# Shaping a nanobody against small, acid-soluble spore protein N

The starting design is a nanobody that sits against a mostly helical surface of small, acid-soluble spore protein N. All structures and binding effects described here come from computation rather than experiment.

Target: MPYHKNQQQAFQAAQQGTEQAKDVYTNIVSNDPDYGTHLKRLKNEVNEAYQQIENALEVASEHQKSQLQQFQQDLQSIMNEVNE

Starting nanobody: QVQLVESGGGLVQAGGSLRLSCAASGFTSSIRLMAWFRRAPGKEREFVAAIISSSGVTFYTDSVKGRFTISRDHAKNTVSLQMNSLRPEDTAVYYCAARLSGGGARSIGAYDYWGQGTRVTVSA

The predicted pose of the binder on its target:
Amino acid sequence: MPYHKNQQQAFQAAQQGTEQAKDVYTNIVSNDPDYGTHLKRLKNEVNEAYQQIENALEVASEHQKSQLQQFQQDLQSIMNEVNE
Amino acid sequence: QVQLVESGGGLVQAGGSLRLSCAASGFTSSIRLMAWFRRAPGKEREFVAAIISSSGVTFYTDSVKGRFTISRDHAKNTVSLQMNSLRPEDTAVYYCAARLSGGGARSIGAYDYWGQGTRVTVSA
């Protein structure tokens, strides 16, 4: 079914975007002279991941919705850590 | 006073598994992140894995993704590192660390408390 294919592609994009944001956060070093640039990159990656999650939610199965909501919470948790 | 105590290190064959534990005690403030770092002979400490205490979100250095799993028992202030598919290059002293402030997971100087370390040796 074309719907299933689009549904899986949208979910995979949200998952990959969430993982990319986690990877950027993992590599941030607070004492780095480029910390401000790295933080801006993180915020951009998080915003991109949120957009991918929203797109995936439009077509998600009930099981996928639960996982996508967890991705949103993961991104919020990351932002809480960098915003204090 | 504040203590981090690691356990579970030892000698294991390549391809084997070990589970490290770190017990945290004496903390009067909430821990924001708990992490594992490692120091191989002749090298600097490097980041291995971290977990955000409140949410349980996990992070890993690339070389251990898919092989290591960090987890936390929030009620007991214990963090564990399940290490599967071990390789000789994983040989190191593994340190548990805790930080009370926000920030990036790999910022070694931002961790406020450190354990004494537990030795892991992976034989070929």
């Amino acid at each position: 079914m074309p719907y299933h294919k689009n549904q899986q592609q949208a979910f995979q994009a949200a998952q990959q975007g969430t993982e990319q944001a986690k990877d950027v956060y993992t590599n941030i070093v607070s004492n780095d002279p480029d910390y401000g640039t790295h933080l801006k990159r993180l915020k951009n990656e998080v915003n991109e991941a949120y957009q991918q999650i929203e797109n995936a939610l439009e077509v998600a199965s009930e099981h996928q919705k639960s996982q996508l909501q967890q991705f949103q919470q993961d991104l919020q948790s990351i932002m809480n850590e960098v915003n204090e | 006073q504040v203590q981090l105590v690691e356990s579970g290190g030892g000698l294991v064959q390549a391809g084997g598994s070990l589970r490290l534990s770190c017990a945290a005690s004496g903390f009067t403030s909430s821990i924001r992140l708990m992490a594992w770092f490692r120091r191989a002979p002749g090298k600097e400490r490097e980041f291995v894995a971290a977990i955000i205490s409140s949410s349980g979100v996990t992070f890993y250095t690339d070389s251990v993704k898919g092989r290591f799993t960090i987890s936390r028992d929030h009620a007991k202030n214990t963090v564990s590192l399940q290490m599967n598919s071990l390789r000789p290059e994983d040989t190191a002293v593994y340190y548990c660390a805790a930080r009370l402030s926000g920030g990036g997971a790999r910022s070694i100087g931002a961790y406020d408390y450190w354990g004494q370390g537990t030795r892991v040796t992976v034989s070929a």

Numbering is sequential along each chain, not an antibody scheme. CDR1 meets target N80 and E81, CDR2 spans the helices carrying K22 and S77, and CDR3 follows the target from Y25 to S30 while also reaching E81. Every mutation is made in the nanobody and compared with the best design so far, called the reference.

## 1. S55L

Problem: In CDR2, S55 hydrogen-bonds to target S77. What does leucine do here?

Solution: It brings a large predicted loss. No reliable pose emerges, but losing the bonding hydroxyl is a plausible cause.

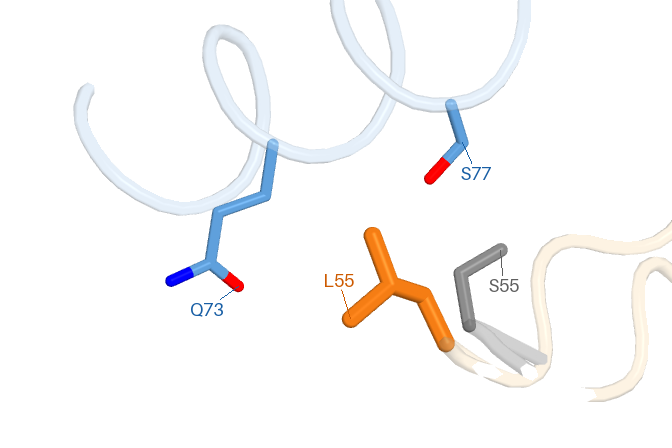
S55L near target Q73 and S77, with the old side chain gray, the new one orange and target residues blue. The close-ups each come from a single predicted structure, whose polar contacts are dashed; the description keeps to bonds found in a majority of the models.

## 2. T58Q

Problem: The backbone of CDR2's T58 hydrogen-bonds to target K22. How does glutamine compare?

Solution: It is predicted to be neutral, and threonine stays. The backbone bond persists, which may explain why the side chain matters little.

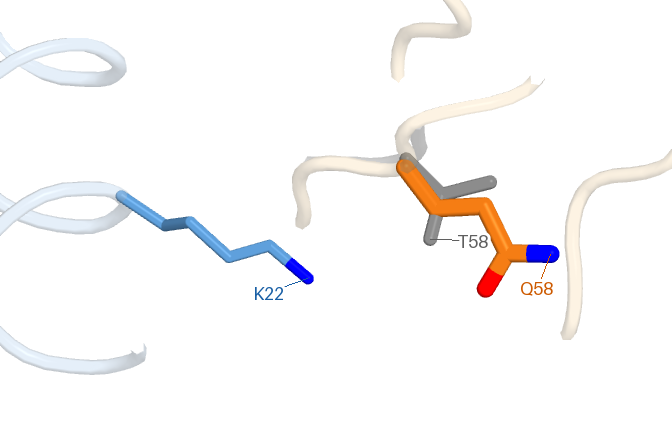
T58Q beside target K22.

## 3. A105F

Problem: In CDR3, A105 rests against target Y25. What happens with phenylalanine?

Solution: The predicted effect is strongly negative. The binding geometry becomes uncertain, though the rigid ring may be hard to accommodate.

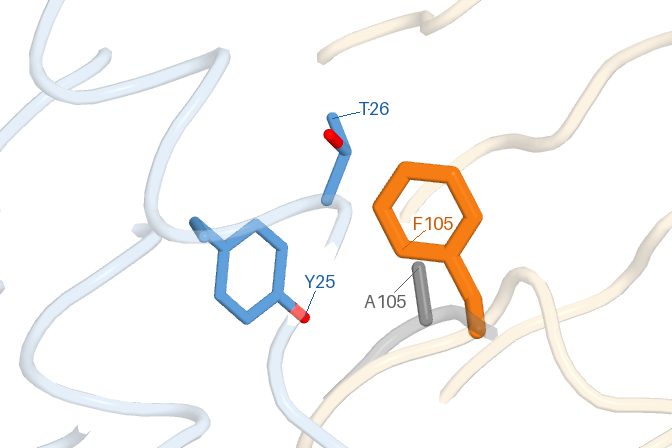
A105F with target Y25 and T26.

## 4. G102Y

Problem: G102 in CDR3 only grazes target E81. How does tyrosine fare?

Solution: This round gives a predicted loss. There is no dependable pose to interpret, but the loop may need glycine's flexibility.

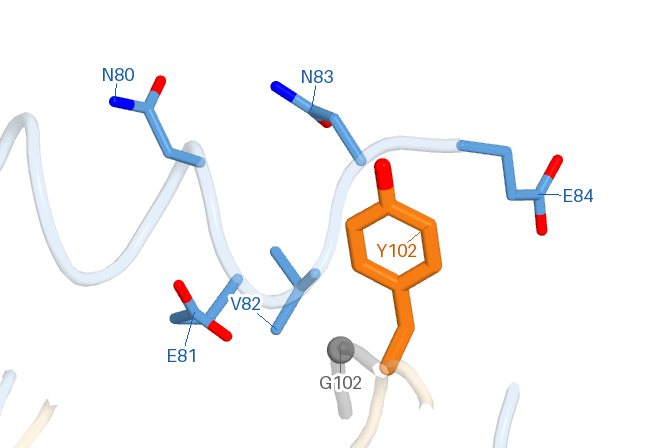
G102Y alongside target N80 through E84.

## 5. R106W

Problem: CDR3's R106 lies against target T26, N27 and V29 and hydrogen-bonds to N27. What does tryptophan change?

Solution: It is predicted to be deleterious. Its contacts cannot be assigned with confidence; a stiff ring may follow this surface less well than arginine does.

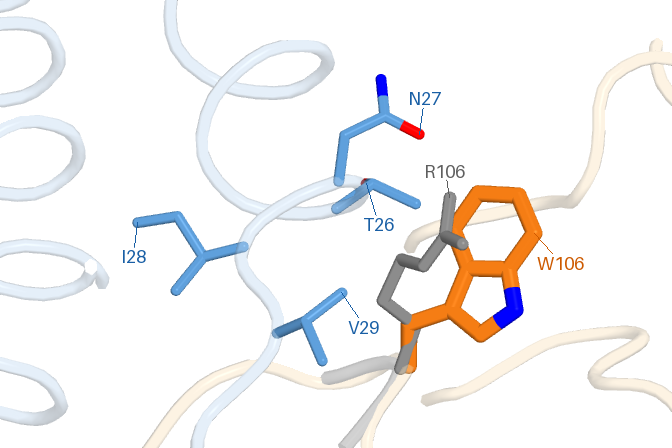
R106W near target T26, N27 and V29.

## 6. S107N

Problem: S107 in CDR3 hydrogen-bonds to the backbone and side chain of target S30. What about asparagine?

Solution: The predicted effect is negligible, so serine stays. N107 keeps only the bond to the side chain, while binder R32 gains a possibly compensating salt bridge with target E84.

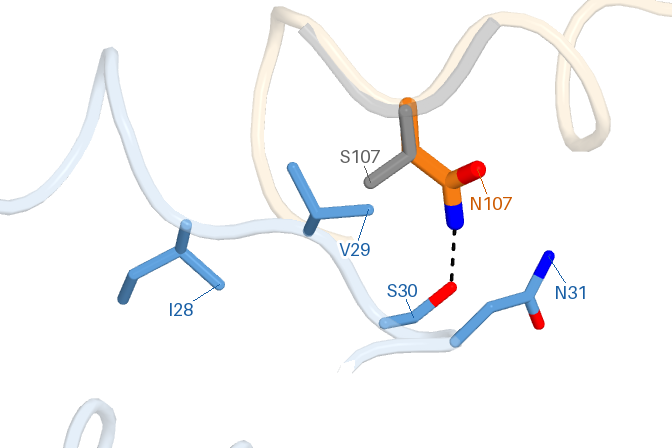
S107N beside target I28 through N31.

## 7. V57R

Problem: V57 in CDR2 sits against target D74. What follows from placing arginine by this acid?

Solution: A large predicted loss follows, leaving no trustworthy pose. Arginine may be too long for the space, despite its complementary charge.

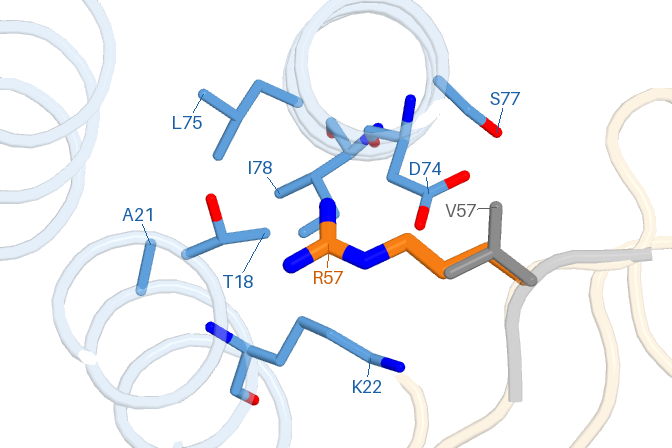
V57R laid onto the earlier design's pose, near target K22, D74, S77 and I78.

## 8. G102P

Problem: Binder G102 makes only glancing contact with target E81. How does proline do?

Solution: The predicted effect is negative. P102 presses against E81 and contacts form elsewhere, but binder R32, L33 and F47 lose theirs with target N80, E81 and T26, respectively. As with tyrosine, replacing glycine may distort the loop.

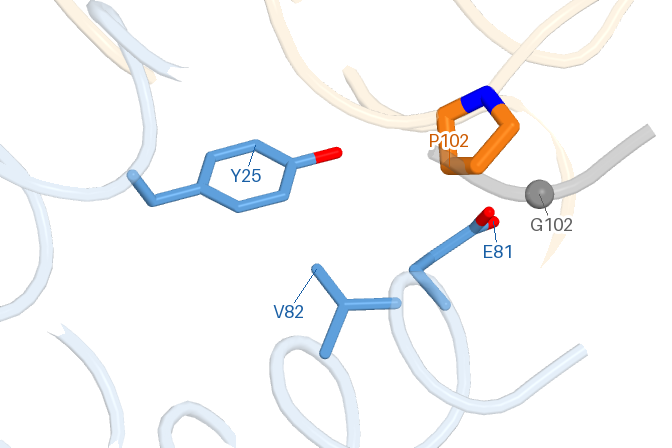
G102P with target Y25, E81 and V82.

## 9. S107D

Problem: Binder S107 hydrogen-bonds to S30 in a target loop. What does aspartate do there?

Solution: It yields a predicted gain and enters the reference. D107 preserves the S30 bonds and touches target V29. Binder A105 and R106 form backbone bonds with target T26, although some nearby packing is lost. A charged carboxylate may accept S30's hydrogen bonds better than serine or asparagine can.

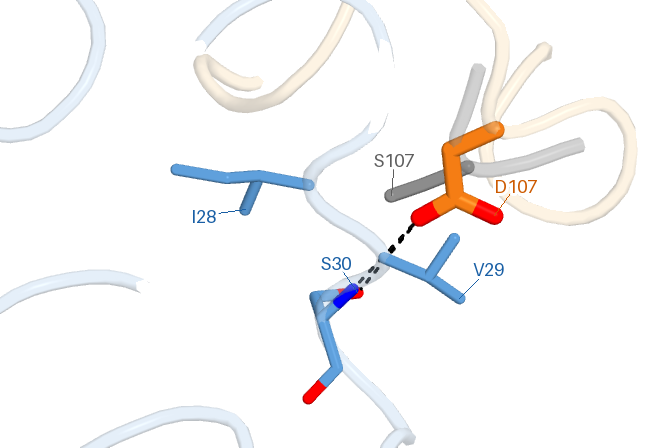
S107D beside target I28, V29 and S30.

## 10. S55L

Problem: Binder S55 still hydrogen-bonds to target S77. How does leucine fare in the updated reference?

Solution: It is again predicted to be deleterious. L55 merely brushes target Q73 and S77, and some hydrogen bonds elsewhere disappear. Such light contact probably cannot replace the hydroxyl's bond.

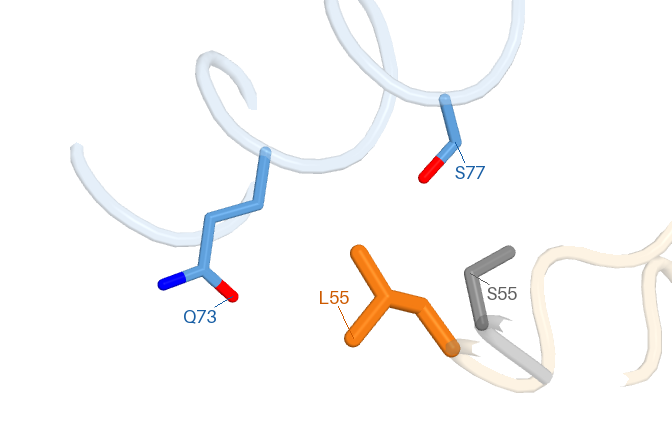
S55L next to target Q73 and S77.

## 11. R106H

Problem: Binder R106 touches and hydrogen-bonds to target T26 and N27. What happens with histidine?

Solution: The result is a predicted loss. H106 keeps the bonds but no longer packs against N27, and binder A105 loses its backbone bond to T26. Like tryptophan, histidine may lack arginine's flexible reach.

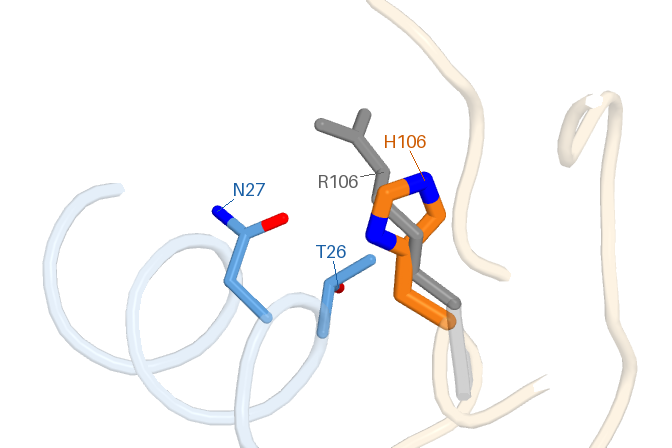
R106H with target T26 and N27.

## 12. V57T

Problem: Binder V57 leans on target D74. How does threonine compare?

Solution: It is predicted to be beneficial and is carried forward. T57 retains the packing and adds a hydrogen bond to D74, though binder D62 now approaches the like-charged target D23. Threonine probably suits the site by offering the acid a hydroxyl within valine's compact shape.

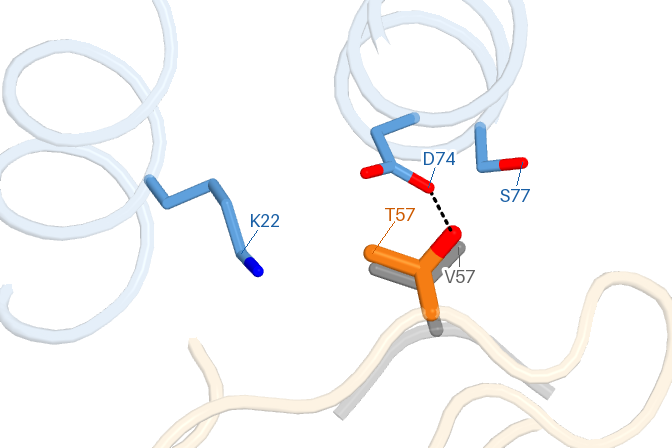
V57T among target K22, D74 and S77.

## 13. D107S

Problem: Binder D107 touches target V29 and hydrogen-bonds to S30. What does returning to serine do now?

Solution: The predicted effect is negative. S107 retains only the bond to S30's backbone, and binder A105 loses contact with target T26. Aspartate appears to anchor the loop more firmly.

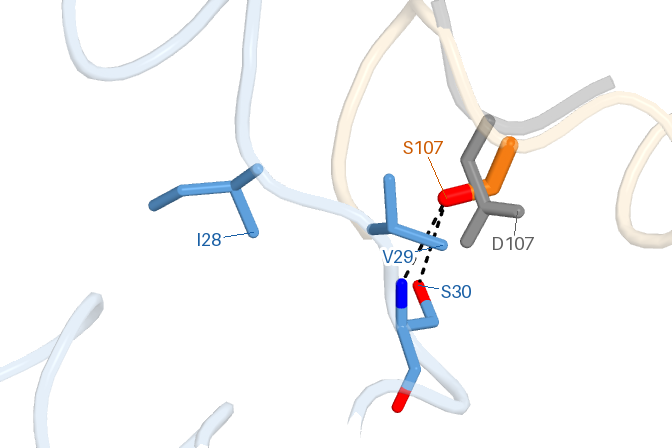
D107S near target I28, V29 and S30.

## 14. D107V

Problem: Binder D107 meets both nonpolar V29 and polar S30 on the target. What about valine?

Solution: This mutation is predicted to be strongly deleterious. V107 still touches V29 but forms no bonds to S30, suggesting that hydrogen bonding is this position's main job.

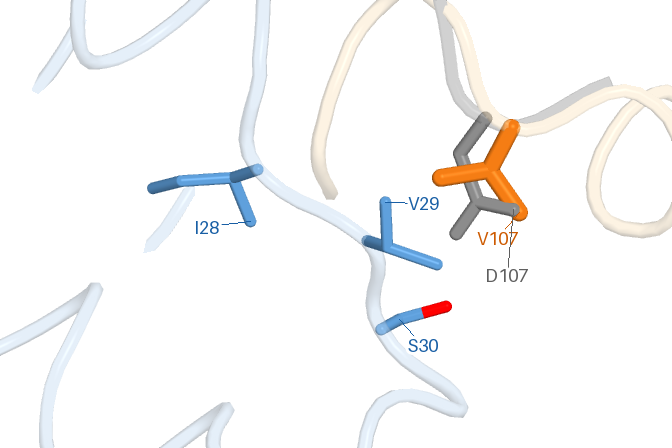
D107V alongside target I28, V29 and S30.

## 15. A105L

Problem: In the current reference, binder A105 rests against target T26. What does leucine change?

Solution: The predicted effect is positive, and L105 joins the reference. It contacts both target Y25 and T26, while binder R99 gains a hydrogen bond to Y25 and a salt bridge with target E81. Some other contacts with target N80 and E81 are lost. Leucine may fill the space more adaptably than phenylalanine, though that was tried in an earlier reference.

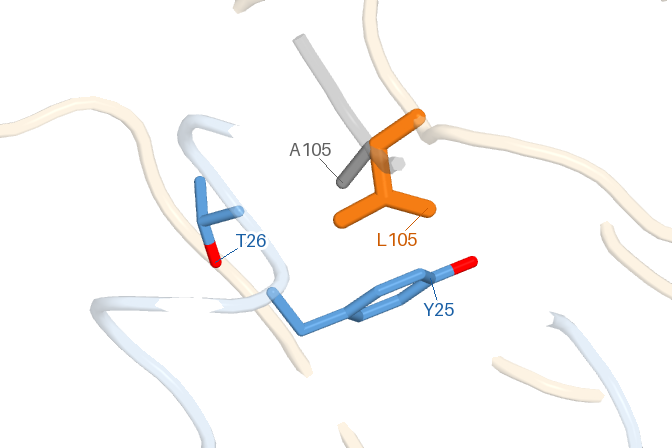
A105L with target Y25 and T26.

## 16. G103L

Problem: In CDR3, G103 hydrogen-bonds through its backbone to target Y25 and E81. How does leucine fare?

Solution: It produces a predicted loss. L103 trades those bonds for packing against target Y35, E81 and V82. The added side chain probably prevents the backbone's close approach.

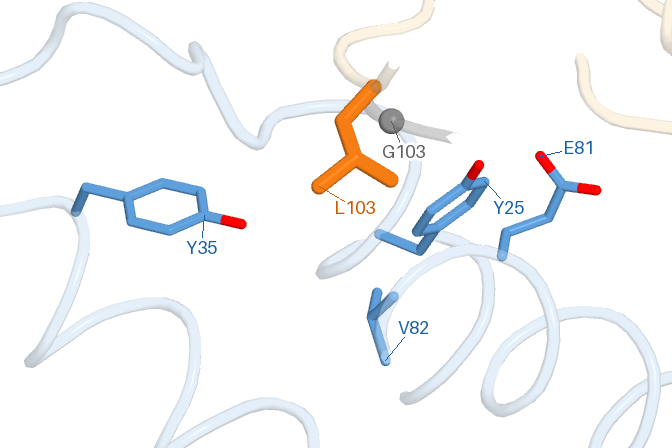
G103L among target Y25, Y35, E81 and V82.

## What this target wants

The best design, from round 15, combines V57T, A105L and S107D. It shows a large predicted gain over the start, and its interface is modelled with confidence.

Final nanobody: QVQLVESGGGLVQAGGSLRLSCAASGFTSSIRLMAWFRRAPGKEREFVAAIISSSGTTFYTDSVKGRFTISRDHAKNTVSLQMNSLRPEDTAVYYCAARLSGGGLRDIGAYDYWGQGTRVTVSA

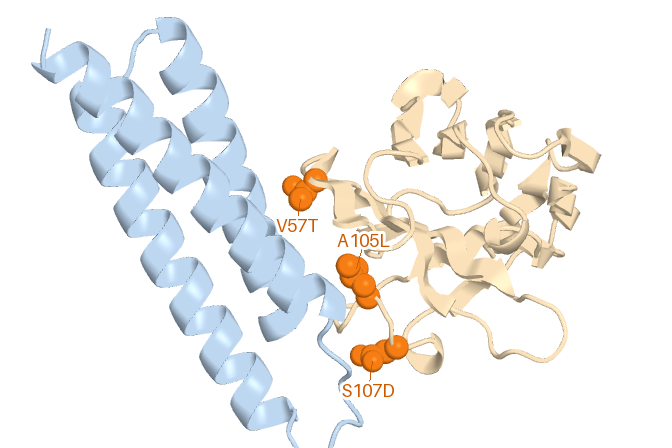
The final complex, with the target pale blue, the binder pale orange and side chains that differ from the start as orange spheres.

Along the target helix bearing D74 and S77, the predictions favor compact hydroxyl side chains, supplied by binder T57 and S55. In CDR3, they favor leucine at 105 against target Y25 and T26, flexible arginine at 106 reaching target N27 and V29, and aspartate at 107 bonding to target S30.

Binder R32 and R99 pair with target E81, binder K65 pairs with target D23, and binder F47, I52 and F59 provide packing, although none of these positions was varied. Binder position 58 works through its backbone and tolerates threonine or glutamine.

The predictions favor keeping the binder's glycines at 102 and 103, and avoiding leucine at 55, arginine at 57, aromatic rings at 105 and 106, and valine at 107.